# Fitting an antibody to a DUF982 protein, mutant by mutant

A phenylalanine sits on a helix of the DUF982 domain-containing protein from *Ensifer*, with a run of aspartates just beyond it. This protein is our target, and it presents an antibody Fv with greasy and acidic surfaces side by side. All structures and binding outcomes here come from computation, not experiment.

Target: MVESWNKCVIISLPELDGAQIVWTPNKATVLLGENWPAASGVAYFDAVDKCSDAMVGTYPWEQVRVAFIAAIAEAKVTRLR

Starting Fv: VH: EVQLQESGPSLVKPSQTLSLTCSVTGDSLMLVVVSWIRKFPGNKLEYMGYIKSNGNAGYHPSLKSRISITRDTSKNQYYLQLNSVTTEDTATYYCASNVLDVWGAGTTVTVSS VL: DIVLTQSPATLSVTPGDSVSLSCRASQSVLIYLHWYQQKSHESPRLLIKYKSTLLSGIPSRFSGSGSGTDFTLSINSVETEDFGMYFCQQTLQVPFTFGGGTKLEIK

Predicted complex (target, then binder):
């Protein structure tokens, strides 16, 4: 089975054209590193850590989605879904 | 797995600029943030700052006026520059990944005349 | 800045003893409290994250507990390889800060 979240997260980032559809910790990791707004707080670093753990199999993928959503809220990134 | 290794001078004179390199080897796909930490004589640790994959950096407020953290993605290297050093900057300097789960071996820098 | 105060500064024990190391925060850090070990001539090693989550490969004799402002690292039956420095760190608020450390040494 191909692993993904049960529900995606859809966001808009200033540096990227078009909506970003996120199904996995892998995609979340790329966005957190390459395309995230400058200000970073506890939710950002928490999401980075949990994505890393999920990709090596030591953290539940659905819980990573929750952490990623918190980082979105903290950074005031536009969430479309 | 990712590995980090610090390099740079072991002795720097007061008022000069300290420049260190963190070299990254291994699987760096999960490397999102690189941080610099230093350990003073007496075992006090100080988080100095970080840099994201996109080059955005954040710094400890007490160092903000004289610190710069940069990177060169083509070399998988990260750089720490600390201007106008004094003897109080004598420490062992480390680079570390993400939320400090992988650390380099550290490099000891003495600031002395 | 959030100040982390570790106590005691030095703890002298015999292998086989069980010990508790304290970390107190100047304000609540929720669960964002982590523990590191640093042995002589080595870099710090993350033992426990988020107050109580033990990292893979860390012996089960290590455990973390606490909440808010008061946190404890416990070592059940200290082994000779456990001697060294222990630091707590908070990551709730930038700048991230470390405690002053507890030296665990052989009696």
């Amino acid at each position: 089975m191909v692993e993904s979240w049960n529900k995606c997260v859809i966001i808009s980032l200033p540096e990227l054209d078009g909506a970003q559809i996120v199904w996995t910790p892998n995609k979340a990791t790329v966005l957190l590193g390459e395309n995230w707004p400058a200000a970073s707080g506890v939710a950002y670093f928490d999401a980075v850590d949990k994505c890393s753990d999920a990709m090596v199999g030591t953290y539940p993928w659905e819980q990573v989605r929750v952490a990623f959503i918190a980082a979105i809220a903290e950074a005031k990134v536009t969430r479309l879904r | 797995e990712v590995q980090l290794q610090e390099s740079g001078p072991s002795l720097v004179k007061p008022s000069q600029t300290l420049s260190l390199t963190c070299s990254v080897t291994g699987d760096s796909l999960m490397l999102v943030v690189v941080s610099w930490i230093r350990k003073f004589p007496g075992n006090k640790l100080e988080y100095m700052g970080y840099i994201k994959s996109n080059g955005n950096a954040g710094y400890h407020p007490s160092l903000k006026s004289r610190i710069s953290i940069t990177r060169d993605t083509s070399k998988n290297q990260y750089y720490l520059q600390l201007n106008s050093v004094t003897t109080e900057d004598t420490a062992t300097y480390y680079c570390a990944s993400n939320v400090l789960d992988v650390w380099g071996a550290g490099t000891t820098v003495t600031v002395s005349s | 800045d959030i100040v982390l105060t570790q106590s005691p500064a030095t703890l002298s024990v015999t292998p086989g003893d069980s010990v508790s190391l304290s970390c107190r925060a100047s304000q609540s850090v929720l669960i964002y409290l982590h523990w590191y070990q640093q042995k002589s001539h080595e870099s710090p090693r993350l033992l426990i994250k988020y107050k109580s989550t033990l990292l893979s490969g860390i012996p089960s004799r290590f455990s973390g507990s606490g909440s808010g402002t008061d946190f404890t690292l416990s070592i059940n039956s200290v082994e000779t390889e456990d001697f060294g420095m222990y630091f707590c760190q908070q990551t709730l608020q930038v700048p991230f800060t470390f405690g002053g450390g507890t030296k665990l040494e052989i009696k």

Numbering runs sequentially along each chain. At the start, that phenylalanine, target F45, lies against heavy V33, Y50 and V99 and light F96. The heavy CDR-H2 loop meets the target between G33 and S40, while light K49 and Y50 face the aspartates.

## 1. Heavy M30V/Y50H

Heavy M30 in CDR-H1 rests on target M55 and V56, and heavy Y50 in CDR-H2 on target S40 and F45. Shrinking both brings a large predicted loss. The mutant has no reliable placement on the target, perhaps because two separate patches lose packing at once.

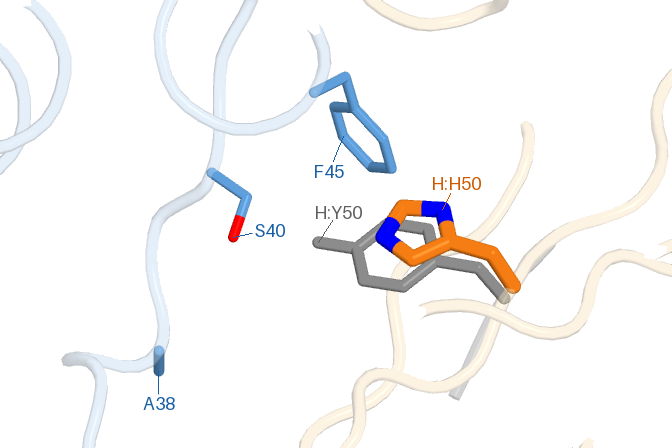
Heavy Y50H overlaid on the starting pose near target A38, S40 and F45, with the old side chain gray, the new one orange and target residues blue. Dashes in these pictures mark polar contacts in a single prediction; some don't hold up in repeat predictions, and the text doesn't count them.

## 2. Heavy L29G/M30I/S53D

Heavy L29 grazes target T29, heavy M30 covers target M55 and V56, and heavy S53 lies against target G33 and E34, sharing a backbone hydrogen bond with G33. Predicted affinity falls sharply, and no convincing complex forms. Aspartate may repel target E34, while glycine could loosen CDR-H1.

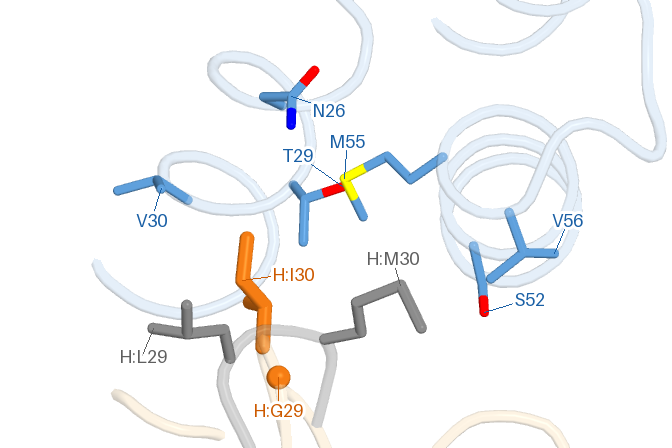
Heavy L29G/M30I overlaid on the starting pose near target T29, M55 and V56.

## 3. Heavy Y50K/V99K, light Y32F

Heavy Y50 and V99 both touch target F45, with V99 in CDR-H3 also reaching target D49. Light Y32 in CDR-L1 leans on target V42. The result is a large predicted loss, with the binding mode unresolved. Despite the acids nearby, two charged lysines are probably poor neighbours for a phenyl ring.

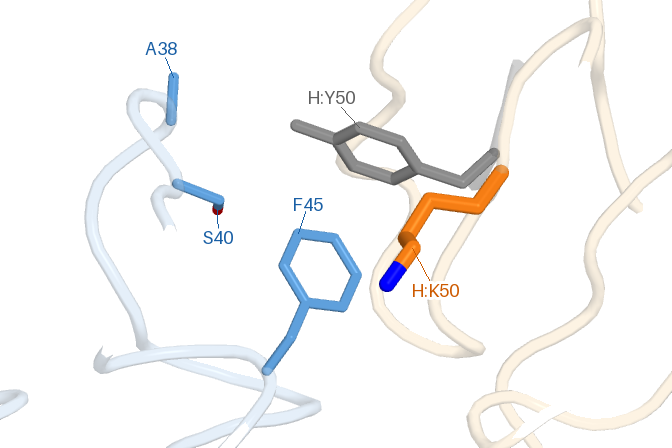
Heavy Y50K overlaid on the starting pose beside target S40 and F45.

## 4. Heavy Y50R/N54G, light T91I

Heavy Y50 contacts target S40 and F45, heavy N54 makes a backbone hydrogen bond to target G33, and light T91 in CDR-L3 skims target V42. Predicted affinity drops steeply. The Fv finds no clear position, possibly because of charge beside F45 or a more flexible CDR-H2.

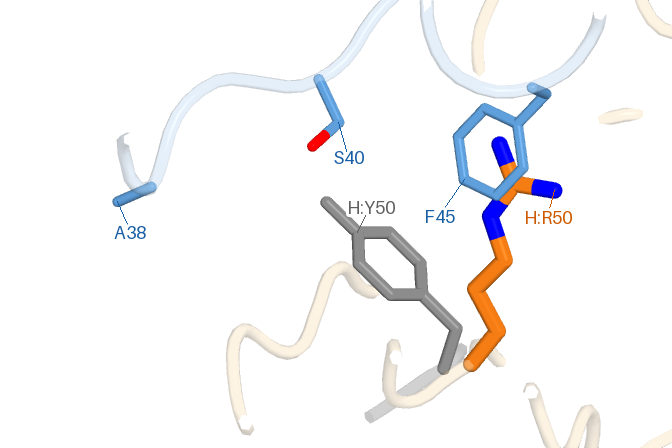
Heavy Y50R overlaid on the starting pose near target A38, S40 and F45.

## 5. Heavy D101S, light F96Y

Heavy D101 in CDR-H3 sits near another negative charge, target D49, and light F96 in CDR-L3 presses on target F45. This pair gives a predicted loss.

The serine makes no steady contact, and the tyrosine still meets F45. Elsewhere, heavy V33 loses target Y44, heavy V99 loses F45, and heavy S53 loses its hydrogen bond to target G33. The added hydroxyl may shift the fit enough to outweigh any relief from repulsion.

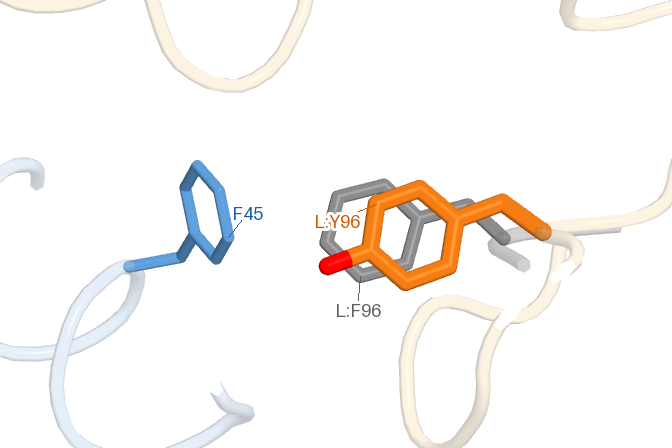
Light F96Y beside target F45.

## 6. Heavy V33Y/Y50S

Heavy V33 in CDR-H1 touches target Y44 and F45, and heavy Y50 touches target S40 and F45. In effect, this mutant moves a tyrosine between loops. The predicted loss is large, and no dependable complex emerges. A ring at heavy 33 may crowd the helix without filling the space left at heavy 50.

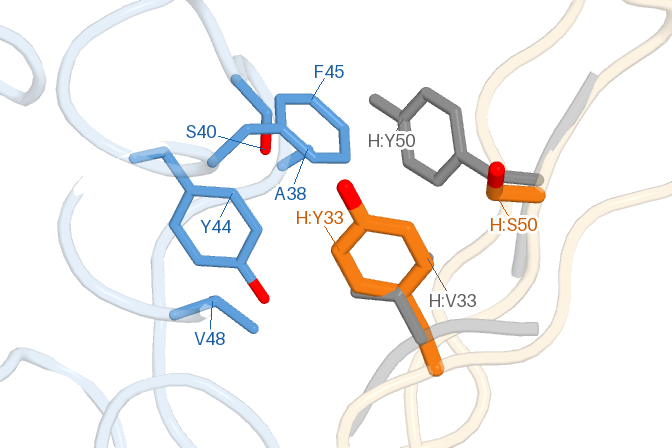
Heavy V33Y/Y50S overlaid on the starting pose near target S40, Y44, F45 and V48.

## 7. Heavy M30T/S53R

Heavy M30 lies over target M55 and V56, and heavy S53 against target G33 and E34. Predicted affinity rises sharply, making this the best design so far, and both mutations carry forward.

Heavy R53 forms a salt bridge with target E34, while the smaller heavy T30 settles against target S52 and M55. The new charge pair is an appealing explanation, though the repacking could matter too.

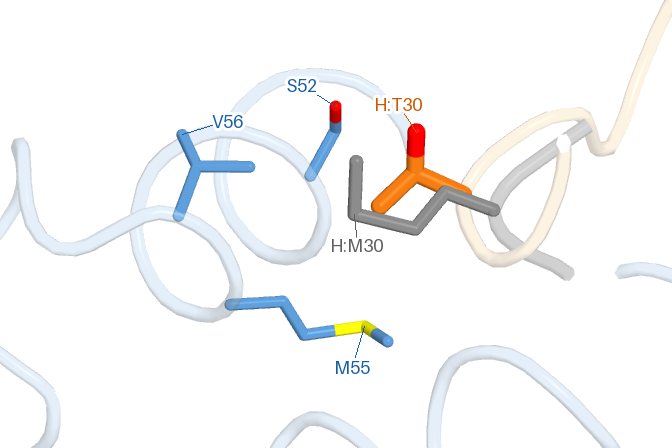
Heavy M30T with target S52, M55 and V56.

## 8. Heavy Y50L/N56M, light Y50H

Heavy Y50 rests on target F45 and heavy N56 on target A38. Light Y50 in CDR-L2 hydrogen-bonds to target D46 and D49. Against the best design so far, this is a large predicted loss, with no trustworthy pose. Leucine is uncharged, so the trouble with replacing heavy Y50 may lie in losing its large ring. Histidine might also fall short of the aspartates.

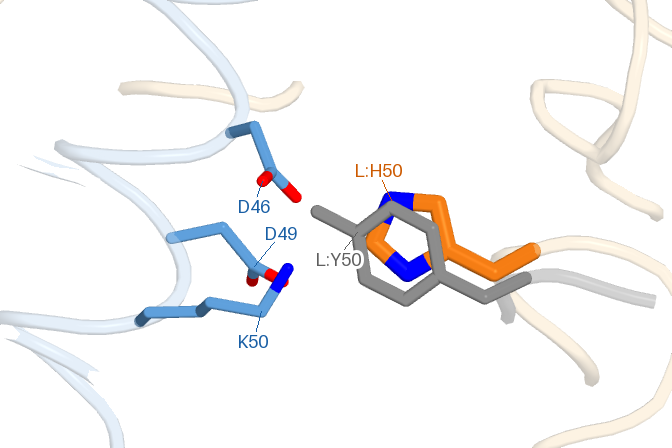
Light Y50H with target D46, D49 and K50.

## 9. Heavy N54S, light Y32A/Y50V

Heavy N54 hydrogen-bonds to the backbone of target G33 and E34. Light Y32 covers target V42, and light Y50 bonds to target D46 and D49. Predicted affinity falls a long way, leaving the docking uncertain. Valine cannot supply those side-chain hydrogen bonds, and alanine probably leaves V42 exposed.

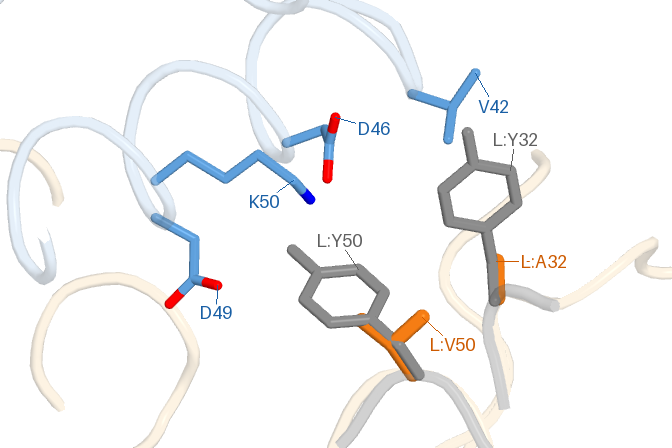
Light Y32A/Y50V overlaid on the earlier pose near target V42, D46 and D49.

## 10. Heavy R53S, light Y32L/Y50L

Heavy R53, the salt-bridge partner of target E34, returns to serine. Leucines replace the light tyrosines facing target V42, D46 and D49. A large predicted loss follows, without a settled complex. The starting design docks with serine at heavy 53, which suggests that the tyrosines offer something leucine's greasy bulk cannot.

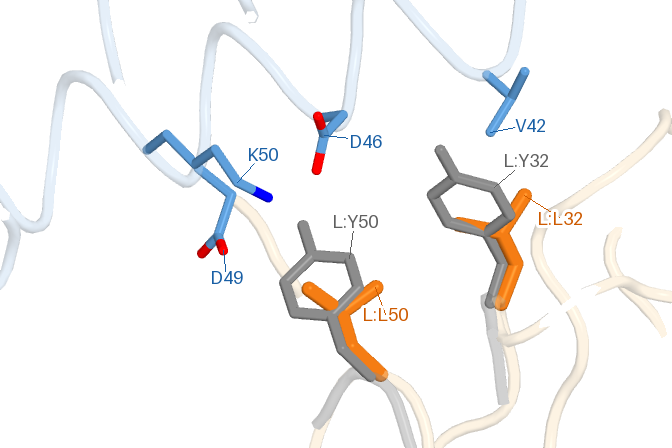
Light Y32L/Y50L overlaid on the earlier pose near target V42, D46 and D49.

## 11. Heavy R53E/N56A

Within CDR-H2, heavy R53 pairs with target E34 and heavy N56 touches target A38. Predicted affinity plunges, and the Fv has no reliable placement. Glutamate likely turns attraction to E34 into repulsion, echoing the aspartate in mutant 2, although trimming heavy N56 may add to the cost.

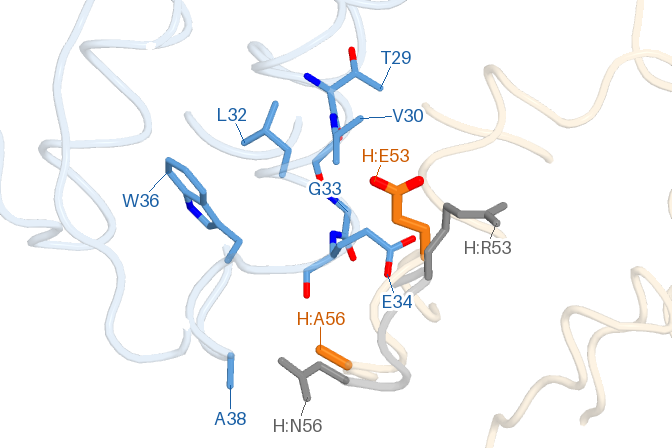
Heavy R53E/N56A overlaid on the earlier pose near target G33, E34 and A38.

## 12. Heavy K52W/V99Y, light Y50W

Heavy K52 in CDR-H2 hydrogen-bonds to target S40 and the backbone of P37 and A38, and lies along target Y44. Heavy V99 touches target F45 and D49, while light Y50 bonds to target D46 and D49. The three larger side chains bring a large predicted loss. No clear pose remains, plausibly because of crowding and because tryptophan cannot reproduce lysine's hydrogen bonds.

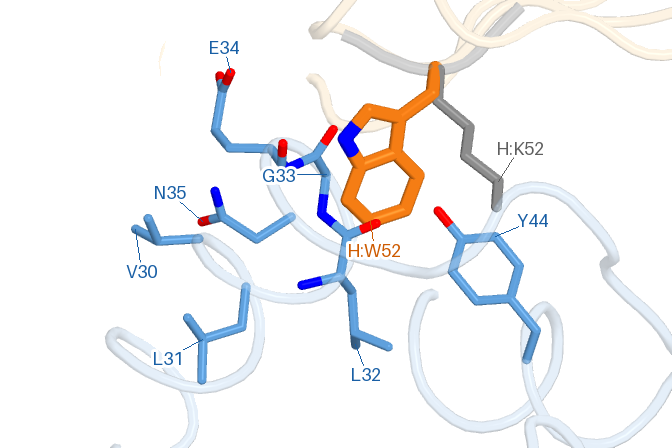
Heavy K52W overlaid on the earlier pose near target L32, G33, E34 and Y44.

## 13. Heavy K52R, light L92P

Heavy K52 holds the target loop at P37, A38 and S40, and light L92 in CDR-L3 sits on target V42. Predicted affinity falls.

Arginine keeps the loop bonds and adds others to target Y44 and the W36 backbone. Proline still touches V42, and heavy V32 gains target L32. However, heavy N56 slips off target A38 and light Y50 stops packing against target D49. The contacts do not clearly explain the loss, though proline may strain its loop.

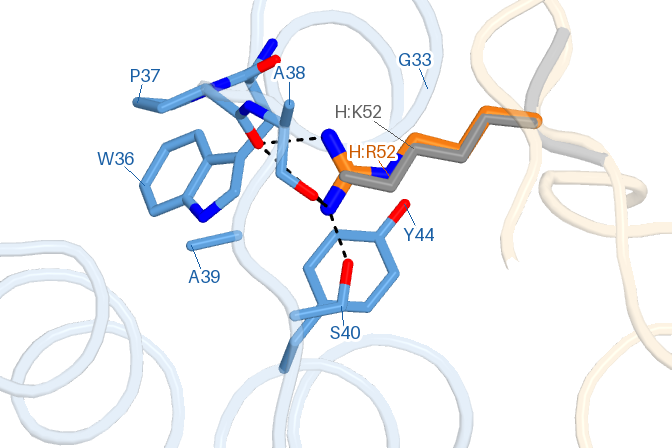
Heavy K52R with target W36, P37, A38, S40 and Y44.

## 14. Heavy V99M, light K51A/T91S

Heavy V99 lies against target F45 and D49. Light K51 in CDR-L2 has no steady target contact, and light T91 only brushes target V42. The mutant delivers a predicted gain and becomes the best design so far, with all three mutations kept.

Each new residue has the same partners, or lack of them, as before, while heavy V32 picks up target L32. Flexible methionine may fill the space beside F45 better, but the contacts cannot assign the credit.

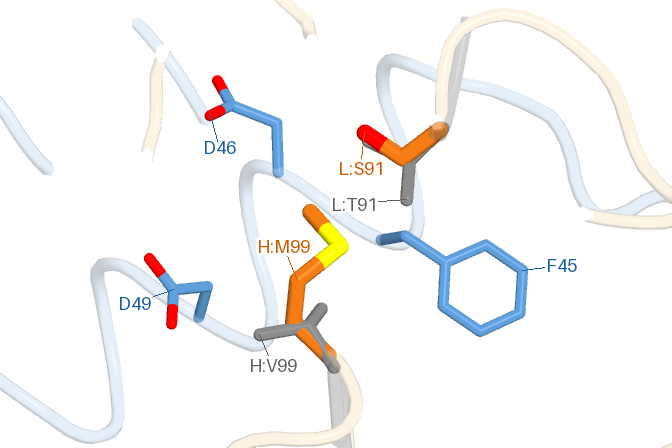
Heavy V99M and light T91S with target F45, D46 and D49.

## 15. Heavy T30I, light Y32N

Heavy T30 nestles against target S52 and M55, and light Y32 against target V42. Here the predicted loss is large, and the binding mode is unclear. Small, polar asparagine probably covers V42 poorly. Isoleucine at heavy 30 may also fit badly, though neither this mutant nor mutant 2 tests it alone.

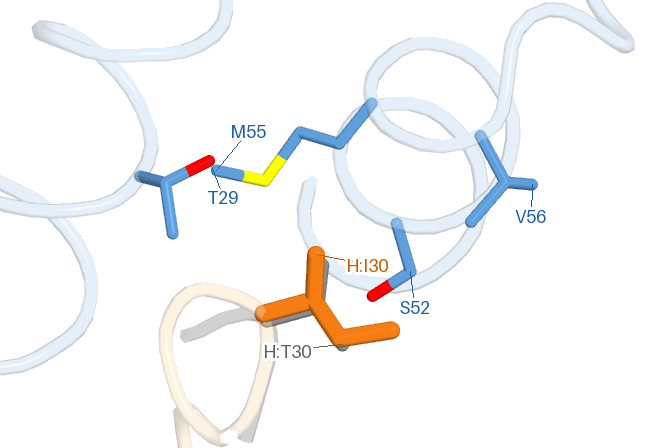
Heavy T30I with target T29, S52, M55 and V56.

## 16. Heavy D101S, light V94L/F96W

Heavy D101 remains close to target D49, while light V94 and F96 in CDR-L3 both touch target F45. Predicted affinity rises, and all three mutations join the best design so far.

Light W96 lies against F45, light L94 only skims target S40 and F45, and heavy S101 has no steady partner. Heavy V32 loses target L32 and heavy V33 loses target Y44. A broader ring and less repulsion could both help. Heavy D101S also appears in the predicted loss of mutant 5, so it does not guarantee a gain.

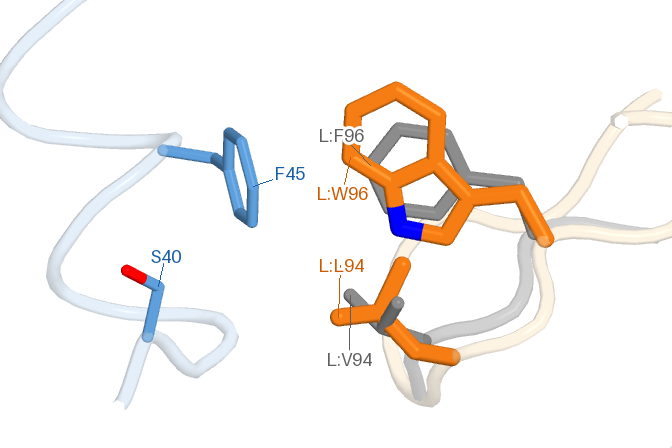
Light V94L/F96W with target S40 and F45.

## 17. Heavy L29W/R53K, light W96Y

Heavy L29 lightly touches target T29 and M55, heavy R53 rests on target G33 and forms a salt bridge with E34, and light W96 covers target F45. The outcome is a predicted loss.

Heavy W29 gains packing on target M55 and V56, but heavy T30 loses target S52. Heavy K53 keeps G33 without the salt bridge, and light Y96 hardly reaches F45. Weaker contact at E34 and F45 probably outweighs the new packing.

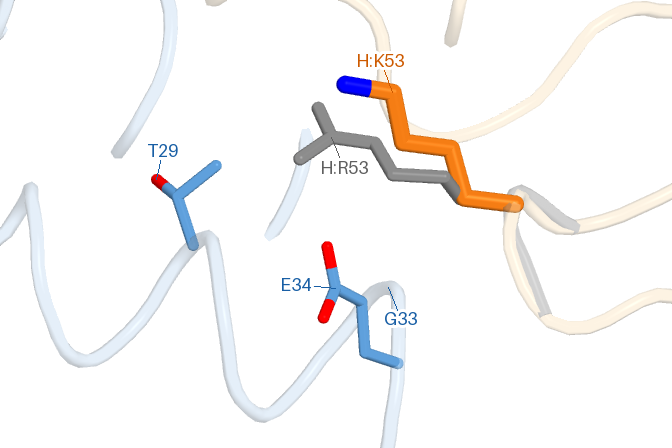
Heavy R53K with target T29, G33 and E34.

## The final design

Mutant 16 is the best overall, with a confidently modelled interface and a large predicted gain over the start. It carries heavy M30T/S53R/V99M/D101S and light K51A/T91S/V94L/F96W.

Final Fv: VH: EVQLQESGPSLVKPSQTLSLTCSVTGDSLTLVVVSWIRKFPGNKLEYMGYIKRNGNAGYHPSLKSRISITRDTSKNQYYLQLNSVTTEDTATYYCASNMLSVWGAGTTVTVSS VL: DIVLTQSPATLSVTPGDSVSLSCRASQSVLIYLHWYQQKSHESPRLLIKYASTLLSGIPSRFSGSGSGTDFTLSINSVETEDFGMYFCQQSLQLPWTFGGGTKLEIK

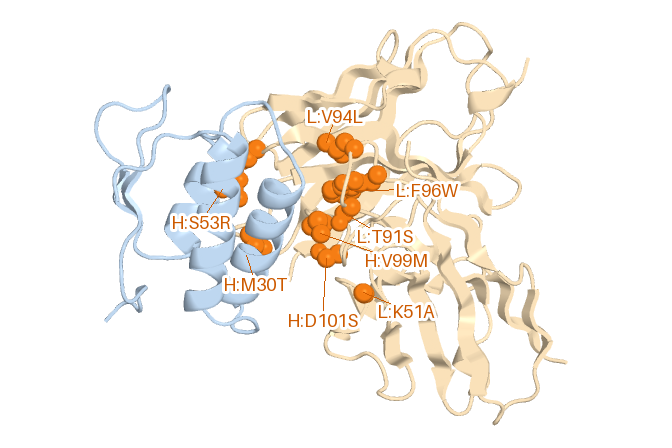
The final complex, with the target pale blue, the Fv pale orange and side chains that differ from the start as orange spheres.

## What this target wants

Every mutant changes several residues, so preferences at single positions are inferences.

Around target F45, the predictions favor an uncharged, closely fitted pocket: valine at heavy 33, tyrosine at heavy 50, methionine at heavy 99 and tryptophan at light 96. Light Y32 and L92 extend the hydrophobic cover to target V42, heavy V32 and N98 meet target V48, and a compact threonine at heavy 30 fits target S52 and M55.

At the polar edges, they favor positive charges and hydrogen-bond donors. Heavy R53 pairs with target E34, light K49 with target D49 and D53, and light Y50 with target D46 and D49. Heavy K52 and N54 hold the target's backbone.

The predictions argue against acids at heavy 53, isoleucine at heavy 30, tyrosine at light 96, and lysine or tyrosine at heavy 99. They also favor leaving heavy Y50, K52, N54 and N56 and light Y32 and Y50 in place, since every mutant that replaces one of them shows a predicted loss.